# Reviewing minibinder substitutions against SigR

A tryptophan, with its broad, flat ring, is the most distinctive residue of this largely helical site on SigR, an ECF RNA polymerase sigma factor from Planctomycetota. The structures below were modelled, and every reported effect on binding came from a calculation on the interface rather than an experiment.

Target sequence: MDAATLAQLLDQHAAALELYAAQWAPTPEDCVQEAFVELAQQRQAPKNPAAWLYRVVRNRALNAARAQRRRVGYEQIAARLRSEQQAGATHQESTVAEALAELEEESREIVMLRLWSGLTWREIAEVSGVPASSAQRCYAEALLQLQKLFEVKV

Starting minibinder, 70 residues: MSTVEKLRQIRQLVIAKYLAGGIPMDEPDPEILDIQRKLYDGEITLEEAKKLVEERVKEKRKAYREAKKQ

Computed backbone of the complex, before any changes:
């Protein structure tokens, strides 16, 4: 894969990939950088480079989380406290953060992929390991849950 | 504030505004994705990104209300 194509993929996907990795990894930018290094080393370009990048980033972020043995509850509590202590953060923004944290991890992952990655349902299925029809249902249910949690807390 | 934290705030703002406005979140919004990219690249500040999100949500809310009247 040539340097110009790699640069275009970086420009297009880096923001979303980093935010996606941040769900698990303490240094999400490292996961993204390593994924692009691995992409550059492929003998043949993947048929779908975007989906391939999300899959590699997901795997690296999950491995990093396991290797560090970090408490998921502690990190969620710390993120919640930072949100409440941040100057300029609105009540609505803090409420969304809390509602997202209450979703099952798979549901939150699918919401993040659908809204921010620009991936199709087929691509989301490839990345997440959830069949496309199941991912669509999970997404719809997660949105209803978010609406309900948002209304209760607002 | 880190770039990831800025992106988290934009994501949370978008979701909050869509939920509060009753706007469907059926599909990704290319204009919101572009704001995210510009913020990540440093082309706009967090405050500029928030303003653009508010303007985009206002446009979508207006369009949604007009579509329902037909």
């Amino acid at each position: 894969m040539d340097a110009a194509t790699l640069a275009q993929l970086l420009d297009q996907h880096a923001a979303a990939l980093e935010l996606y990795a941040a769900q698990w990894a303490p240094t999400p930018e490292d996961c993204v950088q390593e994924a692009f290094v691995e992409l550059a080393q492929q003998r043949q370009a993947p048929k779908n480079p975007a989906a391939w990048l999300y899959r590699v980033v997901r795997n690296r972020a999950l491995n990093a989380a396991r290797a560090q043995r970090r408490r998921v509850g502690y990190e969620q509590i710390a993120a919640r406290l930072r949100s409440e202590q941040q100057a300029g953060a609105t009540h609505q923004e803090s409420t969304v953060a809390e509602a997202l944290a209450e979703l099952e991890e798979e549901s939150r992952e699918i919401v993040m992929l659908r809204l921010w990655s620009g991936l199709t349902w087929r691509e989301i299925a490839e990345v997440s390991g959830v069949p496309a029809s199941s991912a669509q249902r999970c997404y719809a249910e997660a949105l209803l849950q978010l609406q309900k949690l948002f209304e209760v807390k607002v | 504030m880190s770039t990831v934290e800025k992106l988290r705030q934009i994501r949370q703002l978008v979701i909050a505004k869509y939920l509060a406005g009753g706007i469907p979140m059926d599909e990704p919004d290319p204009e919101i994705l572009d704001i995210q990219r510009k913020l990540y690249d440093g082309e706009i500040t967090l405050e500029e990104a928030k303003k653009l999100v508010e303007e985009r949500v206002k446009e979508k809310r207006k369009a949604y209300r007009e579509a329902k009247k037909q």

That tryptophan, SigR's Trp116, initially lay against the binder's first two helices. Each candidate was built on and compared with the reference, the best design up to that point. Substituted residues are always the binder's, and the partners they touched are SigR's.

## Gln9 to His, Leu33 to Val

Gln9, in helix 1, only grazed SigR's Gln86 and Glu93, while Leu33, in helix 2, rested on Trp116. The pair was predicted to weaken binding and was dropped. His9 met Ala89 and hydrogen-bonded to Glu93, but the shorter Val33 kept no steady contact, possibly the costlier change.

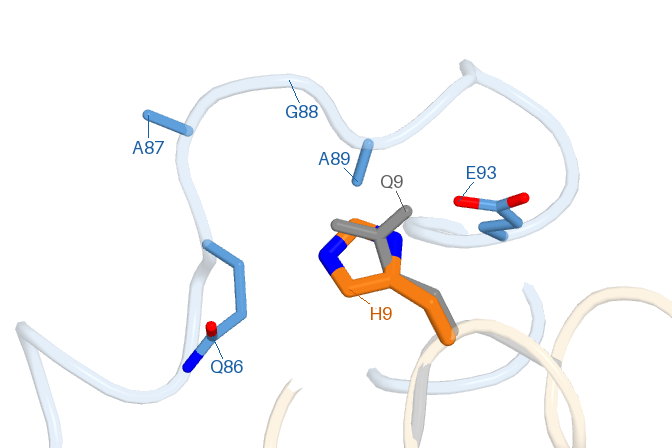
Gln9 to His near SigR's Ala89 and Glu93, with the old side chain gray, the new one orange and target residues blue. The close-ups each come from a single predicted structure, whose polar contacts are dashed; the text goes by what most predictions agree on, which may be fewer bonds.

## Arg11 to Tyr, Leu13 to Phe, Tyr40 to Arg

In helix 1, Arg11 lay against SigR's Leu19, Met112 and Trp116, and Leu13 brushed Glu93. Tyr40, in helix 2, touched Ala14 and Ala15 and hydrogen-bonded to Glu18. This candidate was predicted to strengthen binding and became the reference.

Tyr11 kept arginine's partners and added a hydrogen bond to the Met112 backbone, Phe13 settled against Glu93, and Arg40 formed a salt bridge with Glu18. An aromatic ring in a hydrophobic hollow and a positive charge beside an acid were both plausible gains, though neither was tested alone.

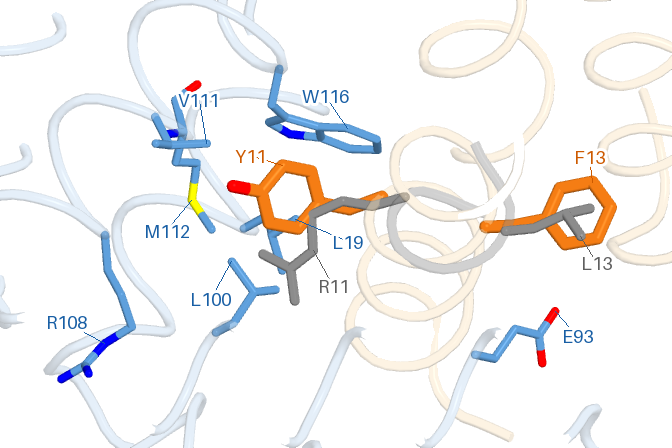
Arg11 to Tyr and Leu13 to Phe, with SigR's Leu19, Glu93, Met112 and Trp116.

## Tyr11 to Val, Gln36 to Asn, Lys50 to Asn

Tyr11 occupied that hollow, Gln36 touched Trp116 and hydrogen-bonded to its backbone, and Lys50, in helix 3, formed a salt bridge with Glu93. Predicted binding weakened sharply, and the reference stayed. No reliable pose emerged, perhaps because all three replacements had less reach.

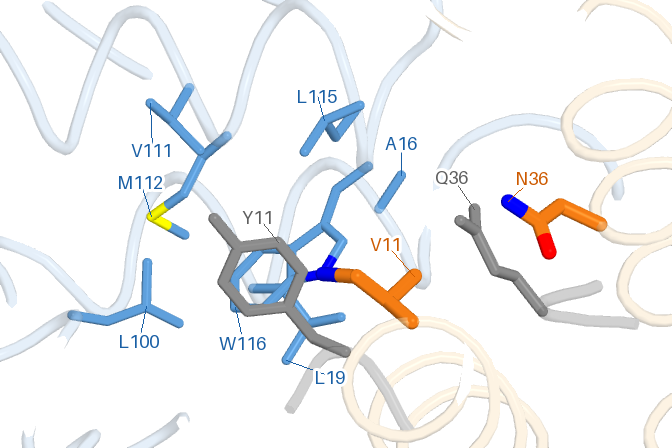
Tyr11 to Val and Gln36 to Asn, with SigR's Leu19, Met112 and Trp116.

## Glu5 to Asp, Gln9 to Glu, Gln12 to Leu, Gln36 to Arg

Glu5 had no steady partner, Gln9 skimmed Glu93, Gln12 lay on Val96 and Ala97, and Gln36 held the Trp116 backbone. Together, the substitutions were predicted to strengthen binding, and all were carried forward.

Leu12 extended its contacts to Tyr74 and Glu93, probably suiting the nonpolar Val96 patch better than an amide had. Arg36 preserved the backbone hydrogen bond and also reached Ala15. Asp5 hardly touched Arg80, and Glu9 put a like charge beside Glu93, so these two may simply have been tolerated.

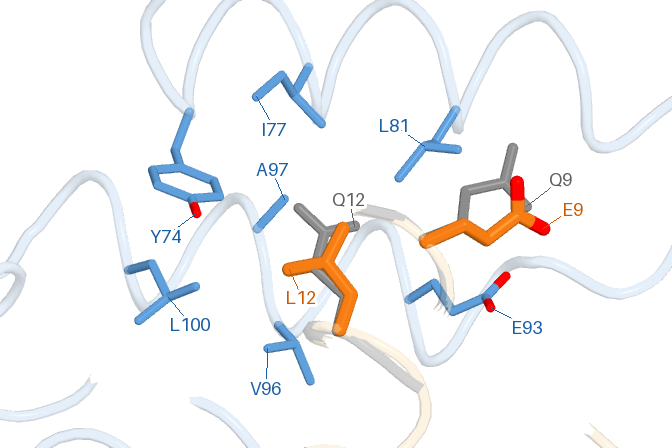
Gln12 to Leu and Gln9 to Glu, with SigR's Tyr74, Glu93, Val96 and Ala97.

## Arg8 to Met, Tyr11 to Gln

Arg8 lay along SigR's Leu19, Tyr74 and Ile77, close to the like charge of Arg80, while Tyr11 bonded to Met112. The calculation indicated much weaker binding, so neither substitution was kept. Met8 retained arginine's packing partners, but Gln11 lost Met112, suggesting that a slim amide filled the hollow poorly.

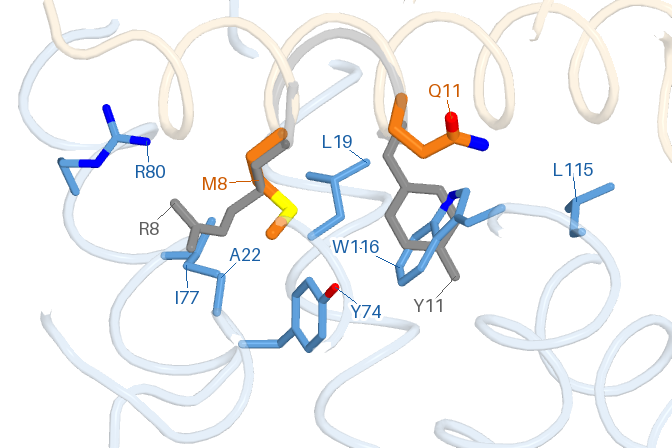
Tyr11 to Gln and Arg8 to Met, with SigR's Leu19, Tyr74, Ile77 and Trp116.

## Tyr11 to Trp, Leu33 to Gln, Arg40 to Trp

Tyr11 and Leu33 both touched Trp116, and Arg40 paired with Glu18. Predicted binding was essentially unchanged, and the reference stood. Trp11 spread to Val111 and Leu115 and hydrogen-bonded to Tyr74, so the hollow appeared to accept a larger ring. Any gain may have been offset by Gln33, which made only glancing contacts, or Trp40, which traded the salt bridge for a hydrogen bond.

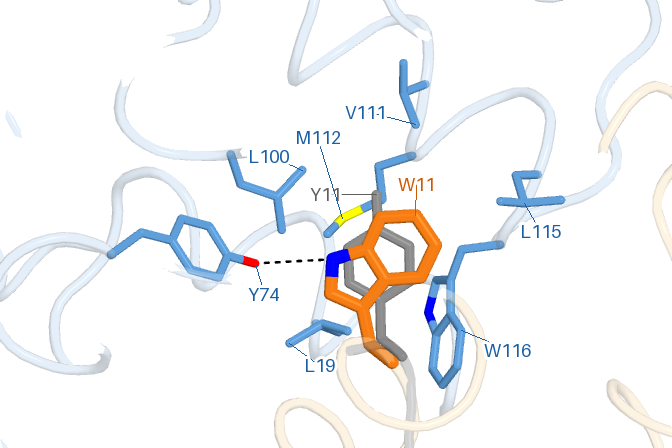
Tyr11 to Trp, with SigR's Tyr74, Val111, Met112, Leu115 and Trp116.

## Tyr11 to Ile, Lys50 to Glu

Tyr11 spanned SigR's Leu19, Met112 and Trp116, and Lys50 paired with Glu93. This candidate was predicted to weaken binding greatly and was discarded. The binder shifted, Ile11 reached only Trp116, and Glu50 faced Glu93 with a like charge. Poor filling and repulsion could both have contributed.

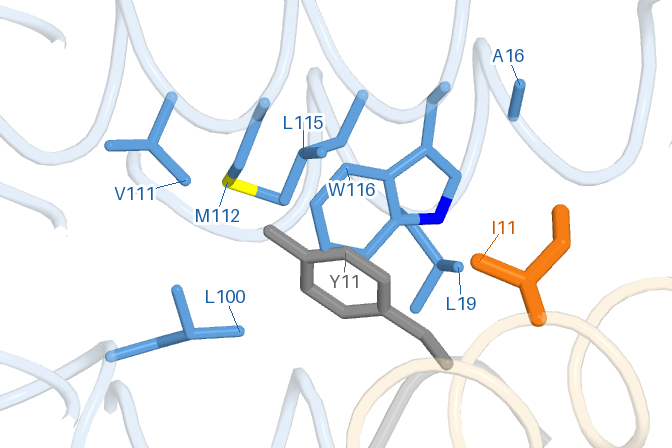
Tyr11 to Ile, with SigR's Leu19, Met112 and Trp116.

## Tyr11 to Gln, Arg36 to Gln

Tyr11 hydrogen-bonded to the backbone of Met112, and Arg36 to that of Trp116. Weaker binding was predicted, leaving the reference in place. Gln11 kept only Trp116, and Gln36 scarcely touched it. Glutamine at 36 had made the backbone bond in an earlier design, so its fit probably depended on its neighbours.

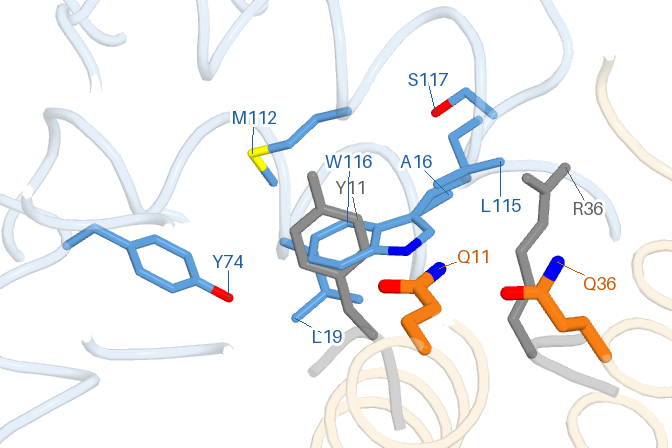
Tyr11 to Gln and Arg36 to Gln, with SigR's Leu19, Met112 and Trp116.

## Arg8 to Pro, Leu19 to Asn, Arg36 to Leu

Arg8 touched Tyr74 and Ile77, the binder's Leu19 lay against Leu146, Gln147 and Phe150, and Arg36 held Trp116. The set was predicted to weaken binding severely and was rejected, with no dependable pose to inspect. Proline can disrupt a helix, asparagine suits a hydrophobic patch poorly, and leucine's side chain cannot hydrogen-bond, so any of them might have been responsible.

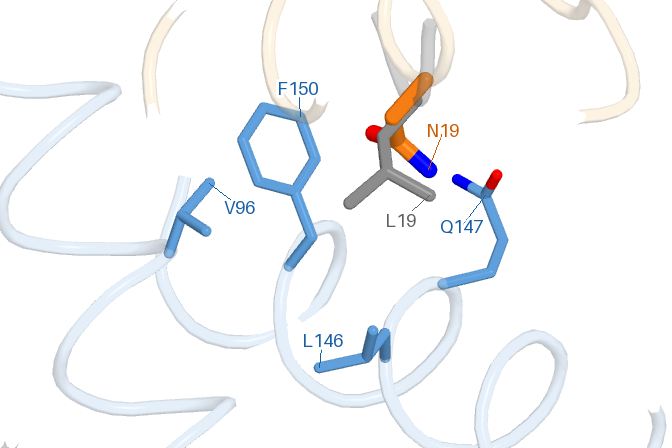
Leu19 to Asn, overlaid on the reference pose, with SigR's Leu146, Gln147 and Phe150.

## Leu7 to Phe, Glu9 to Asn, Tyr11 to Val, Pro28 to Asp

Leu7 touched Ala15 and Trp116, Glu9 sat by Glu93, Tyr11 filled its hollow, and the binder's loop residue Pro28 rested on Arg114 and Gly118. Modelled binding weakened, and none was kept. In a shifted pose, Phe7 gained SigR's Ala16 and Leu19, Asp28 formed a salt bridge with Arg114, and Asn9 made little contact. Val11 reached only Trp116, a loss the additions apparently could not repay.

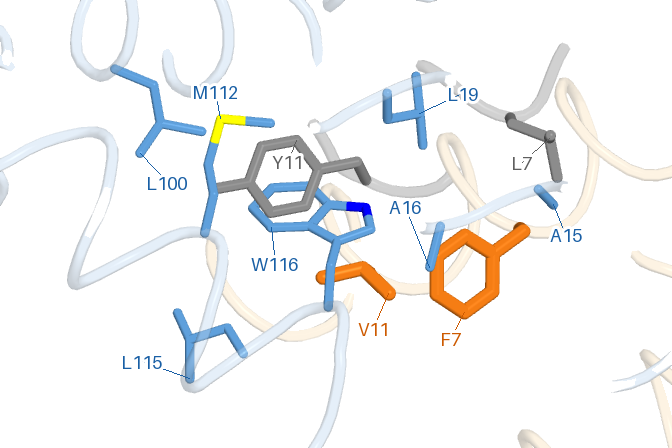
Tyr11 to Val and Leu7 to Phe, with SigR's Ala15, Leu19, Met112 and Trp116.

## Val4 to Lys, Tyr11 to Leu, Phe13 to Lys, Leu19 to Tyr

Val4 touched SigR's Pro28, Tyr11 the hollow, Phe13 Glu93, and the binder's Leu19 the Phe150 patch. A large loss of binding was predicted, and the reference held. With four packing residues altered and no trustworthy pose, the cause could not be located.

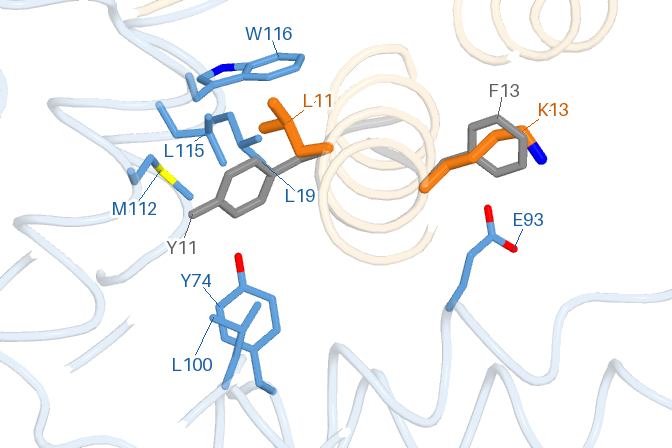
Tyr11 to Leu and Phe13 to Lys, overlaid on the reference pose, with SigR's Glu93, Met112 and Trp116.

## Tyr11 to Phe, Ala16 to Leu

Tyr11 bonded to Met112, and the binder's Ala16 sat against Gln92. These substitutions were predicted to weaken binding substantially and were set aside. The pose moved: Phe11 touched Leu100 and Trp116 but left SigR's Leu19 and Met112, while Leu16 added Val96 and Phe150. The missing hydroxyl may have mattered, or the bulkier leucine may have displaced helix 1.

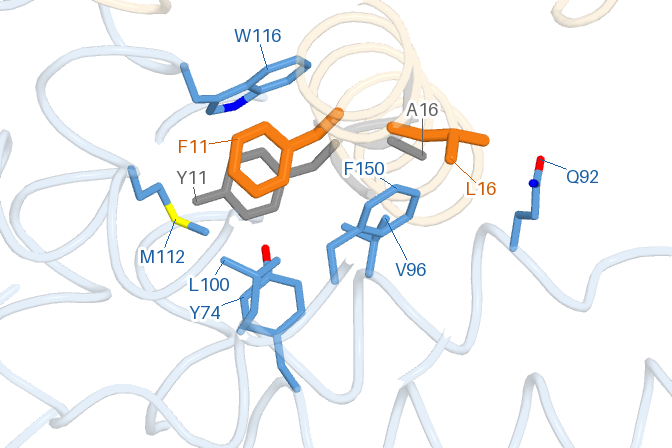
Tyr11 to Phe and Ala16 to Leu, with SigR's Gln92, Leu100, Trp116 and Phe150.

## Arg8 to Val, Leu12 to Asn, Glu27 to Arg

Arg8 lay by Tyr74 and Ile77, Leu12 covered Val96 and Ala97, and Glu27, in the loop, grazed Arg114. Predicted binding fell steeply, so the reference remained. Val8 kept the same packing partners, and Arg27 stayed peripheral. Asn12 hydrogen-bonded to Tyr74 but put a polar group on the nonpolar patch, a plausible cost, as was valine's poor helix propensity.

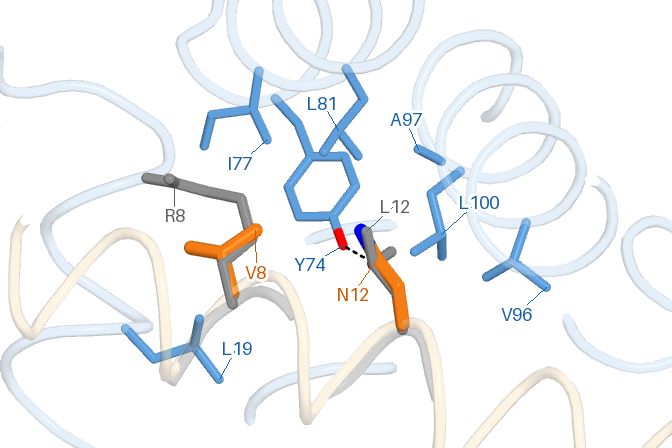
Leu12 to Asn and Arg8 to Val, with SigR's Tyr74, Ile77, Val96 and Ala97.

## Leu7 to Gln, Arg8 to Gln

Leu7 touched Ala15 and Trp116, and Arg8 packed by Tyr74, near Arg80. The pair was predicted to strengthen binding and became the reference.

Gln7 lay on SigR's Ala15 and Leu19. Gln8 retained arginine's packing, hydrogen-bonded to Tyr74 and removed the charge near Arg80, a combination that may explain the gain. The binder's Val14 and Ile32 came onto Trp116. Tyr11 lost its bond to Met112, which suggested that this bond was dispensable.

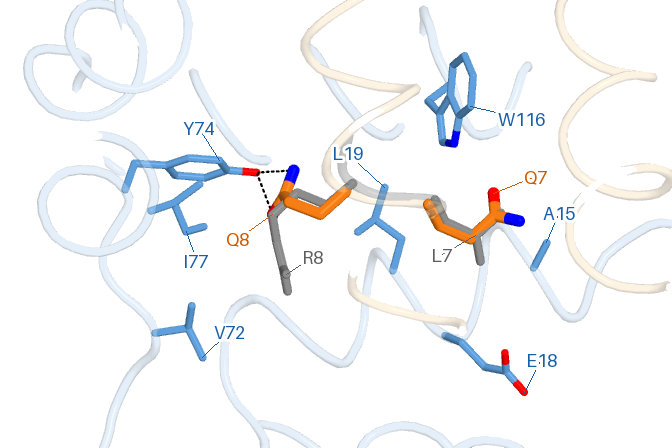
Arg8 to Gln and Leu7 to Gln, with SigR's Ala15, Leu19, Tyr74 and Ile77.

## Ala16 to Glu, Met25 to Pro

The binder's Ala16 touched Gln92 and Phe150, while Met25, in the loop, lay on Leu143 and hydrogen-bonded through its backbone to Tyr139. Far weaker binding was predicted, and both were dropped. Glu16 brought a like charge near Glu93, and Pro25 gained Leu115 but lost the backbone bond. As with leucine at 16, the pose shifted, hinting at limited room there.

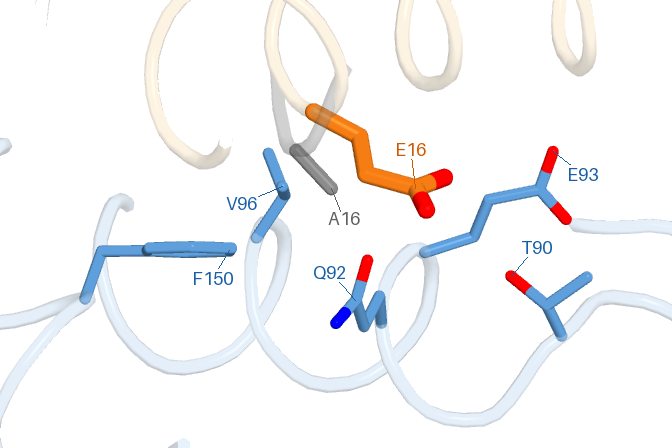
Ala16 to Glu, with SigR's Gln92, Glu93, Val96 and Phe150.

## Gln7 to Phe, Leu33 to Phe

Gln7 touched SigR's Ala15 and Leu19, and Leu33 touched Trp116. The two rings were predicted to weaken binding and were not adopted. Phe7 added Glu18 and Trp116, Phe33 added Ser117 and Gly118, and Tyr11 regained its Met112 bond. The binder's Val14 and Ile32 lost Trp116, possibly through crowding, but the contacts did not clearly explain the result.

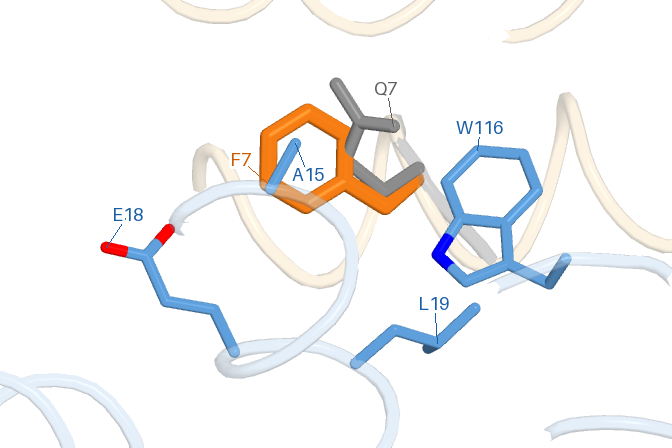
Gln7 to Phe, with SigR's Ala15, Glu18, Leu19 and Trp116.

## Val4 to Ser, Gln8 to Ile, Tyr11 to Met, Leu19 to Thr

Val4 met SigR's Pro28, Gln8 bonded to Tyr74, Tyr11 filled the hollow, and the binder's Leu19 covered Leu146 and Phe150. The candidate was predicted to weaken binding drastically and was rejected. It had no credible pose, perhaps because several anchors along helix 1 were removed together.

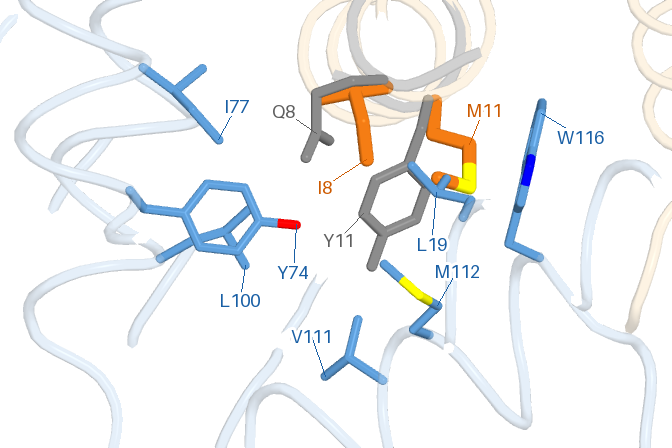
Tyr11 to Met and Gln8 to Ile, overlaid on the reference pose, with SigR's Leu19, Tyr74, Met112 and Trp116.

## What SigR wants from a binder

The best design was the reference that introduced Gln7 and Gln8. It also carried Asp5, Glu9, Tyr11, Leu12, Phe13, Arg36 and Arg40, and was predicted to bind far more strongly than the start, with a confidently modelled interface.

Final sequence: MSTVDKQQEIYLFVIAKYLAGGIPMDEPDPEILDIRRKLRDGEITLEEAKKLVEERVKEKRKAYREAKKQ

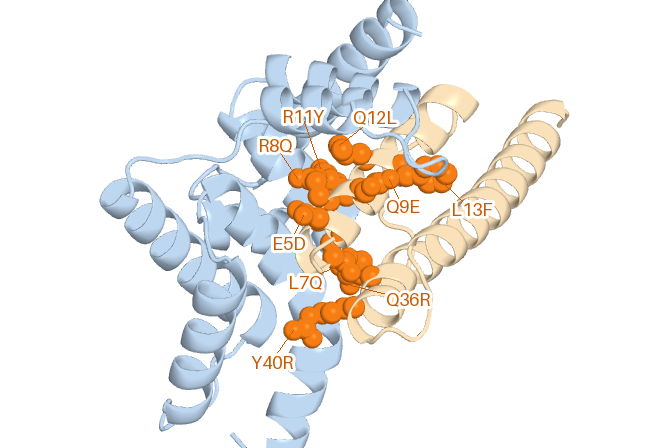
The final complex, with SigR pale blue, the binder pale orange and side chains that differ from the start as orange spheres.

Every candidate combined substitutions, so single-position preferences remain inferences. The predictions favored a large aromatic with a hydrogen-bond donor at binder position 11, against SigR's Leu19, Met112 and Trp116. Tyrosine served, tryptophan appeared tolerated, and every other replacement for tyrosine came in a candidate predicted to bind more weakly.

Along helix 1, they favored glutamines at 7 and 8, leucine at 12 against Val96, a small alanine at 16, and leucine at 19 against Phe150. Beyond it, they favored the Met25 backbone bond to Tyr139, Leu33 and Arg36 beside Trp116, and the positive charges of Arg40 and Lys50 opposite Glu18 and Glu93.

The predictions argued against shortening these anchors, placing polar residues at 12 or 19, enlarging 16, reversing the charge at 50, introducing proline at 8 or 25, and crowding Trp116 with phenylalanine at 7 or 33.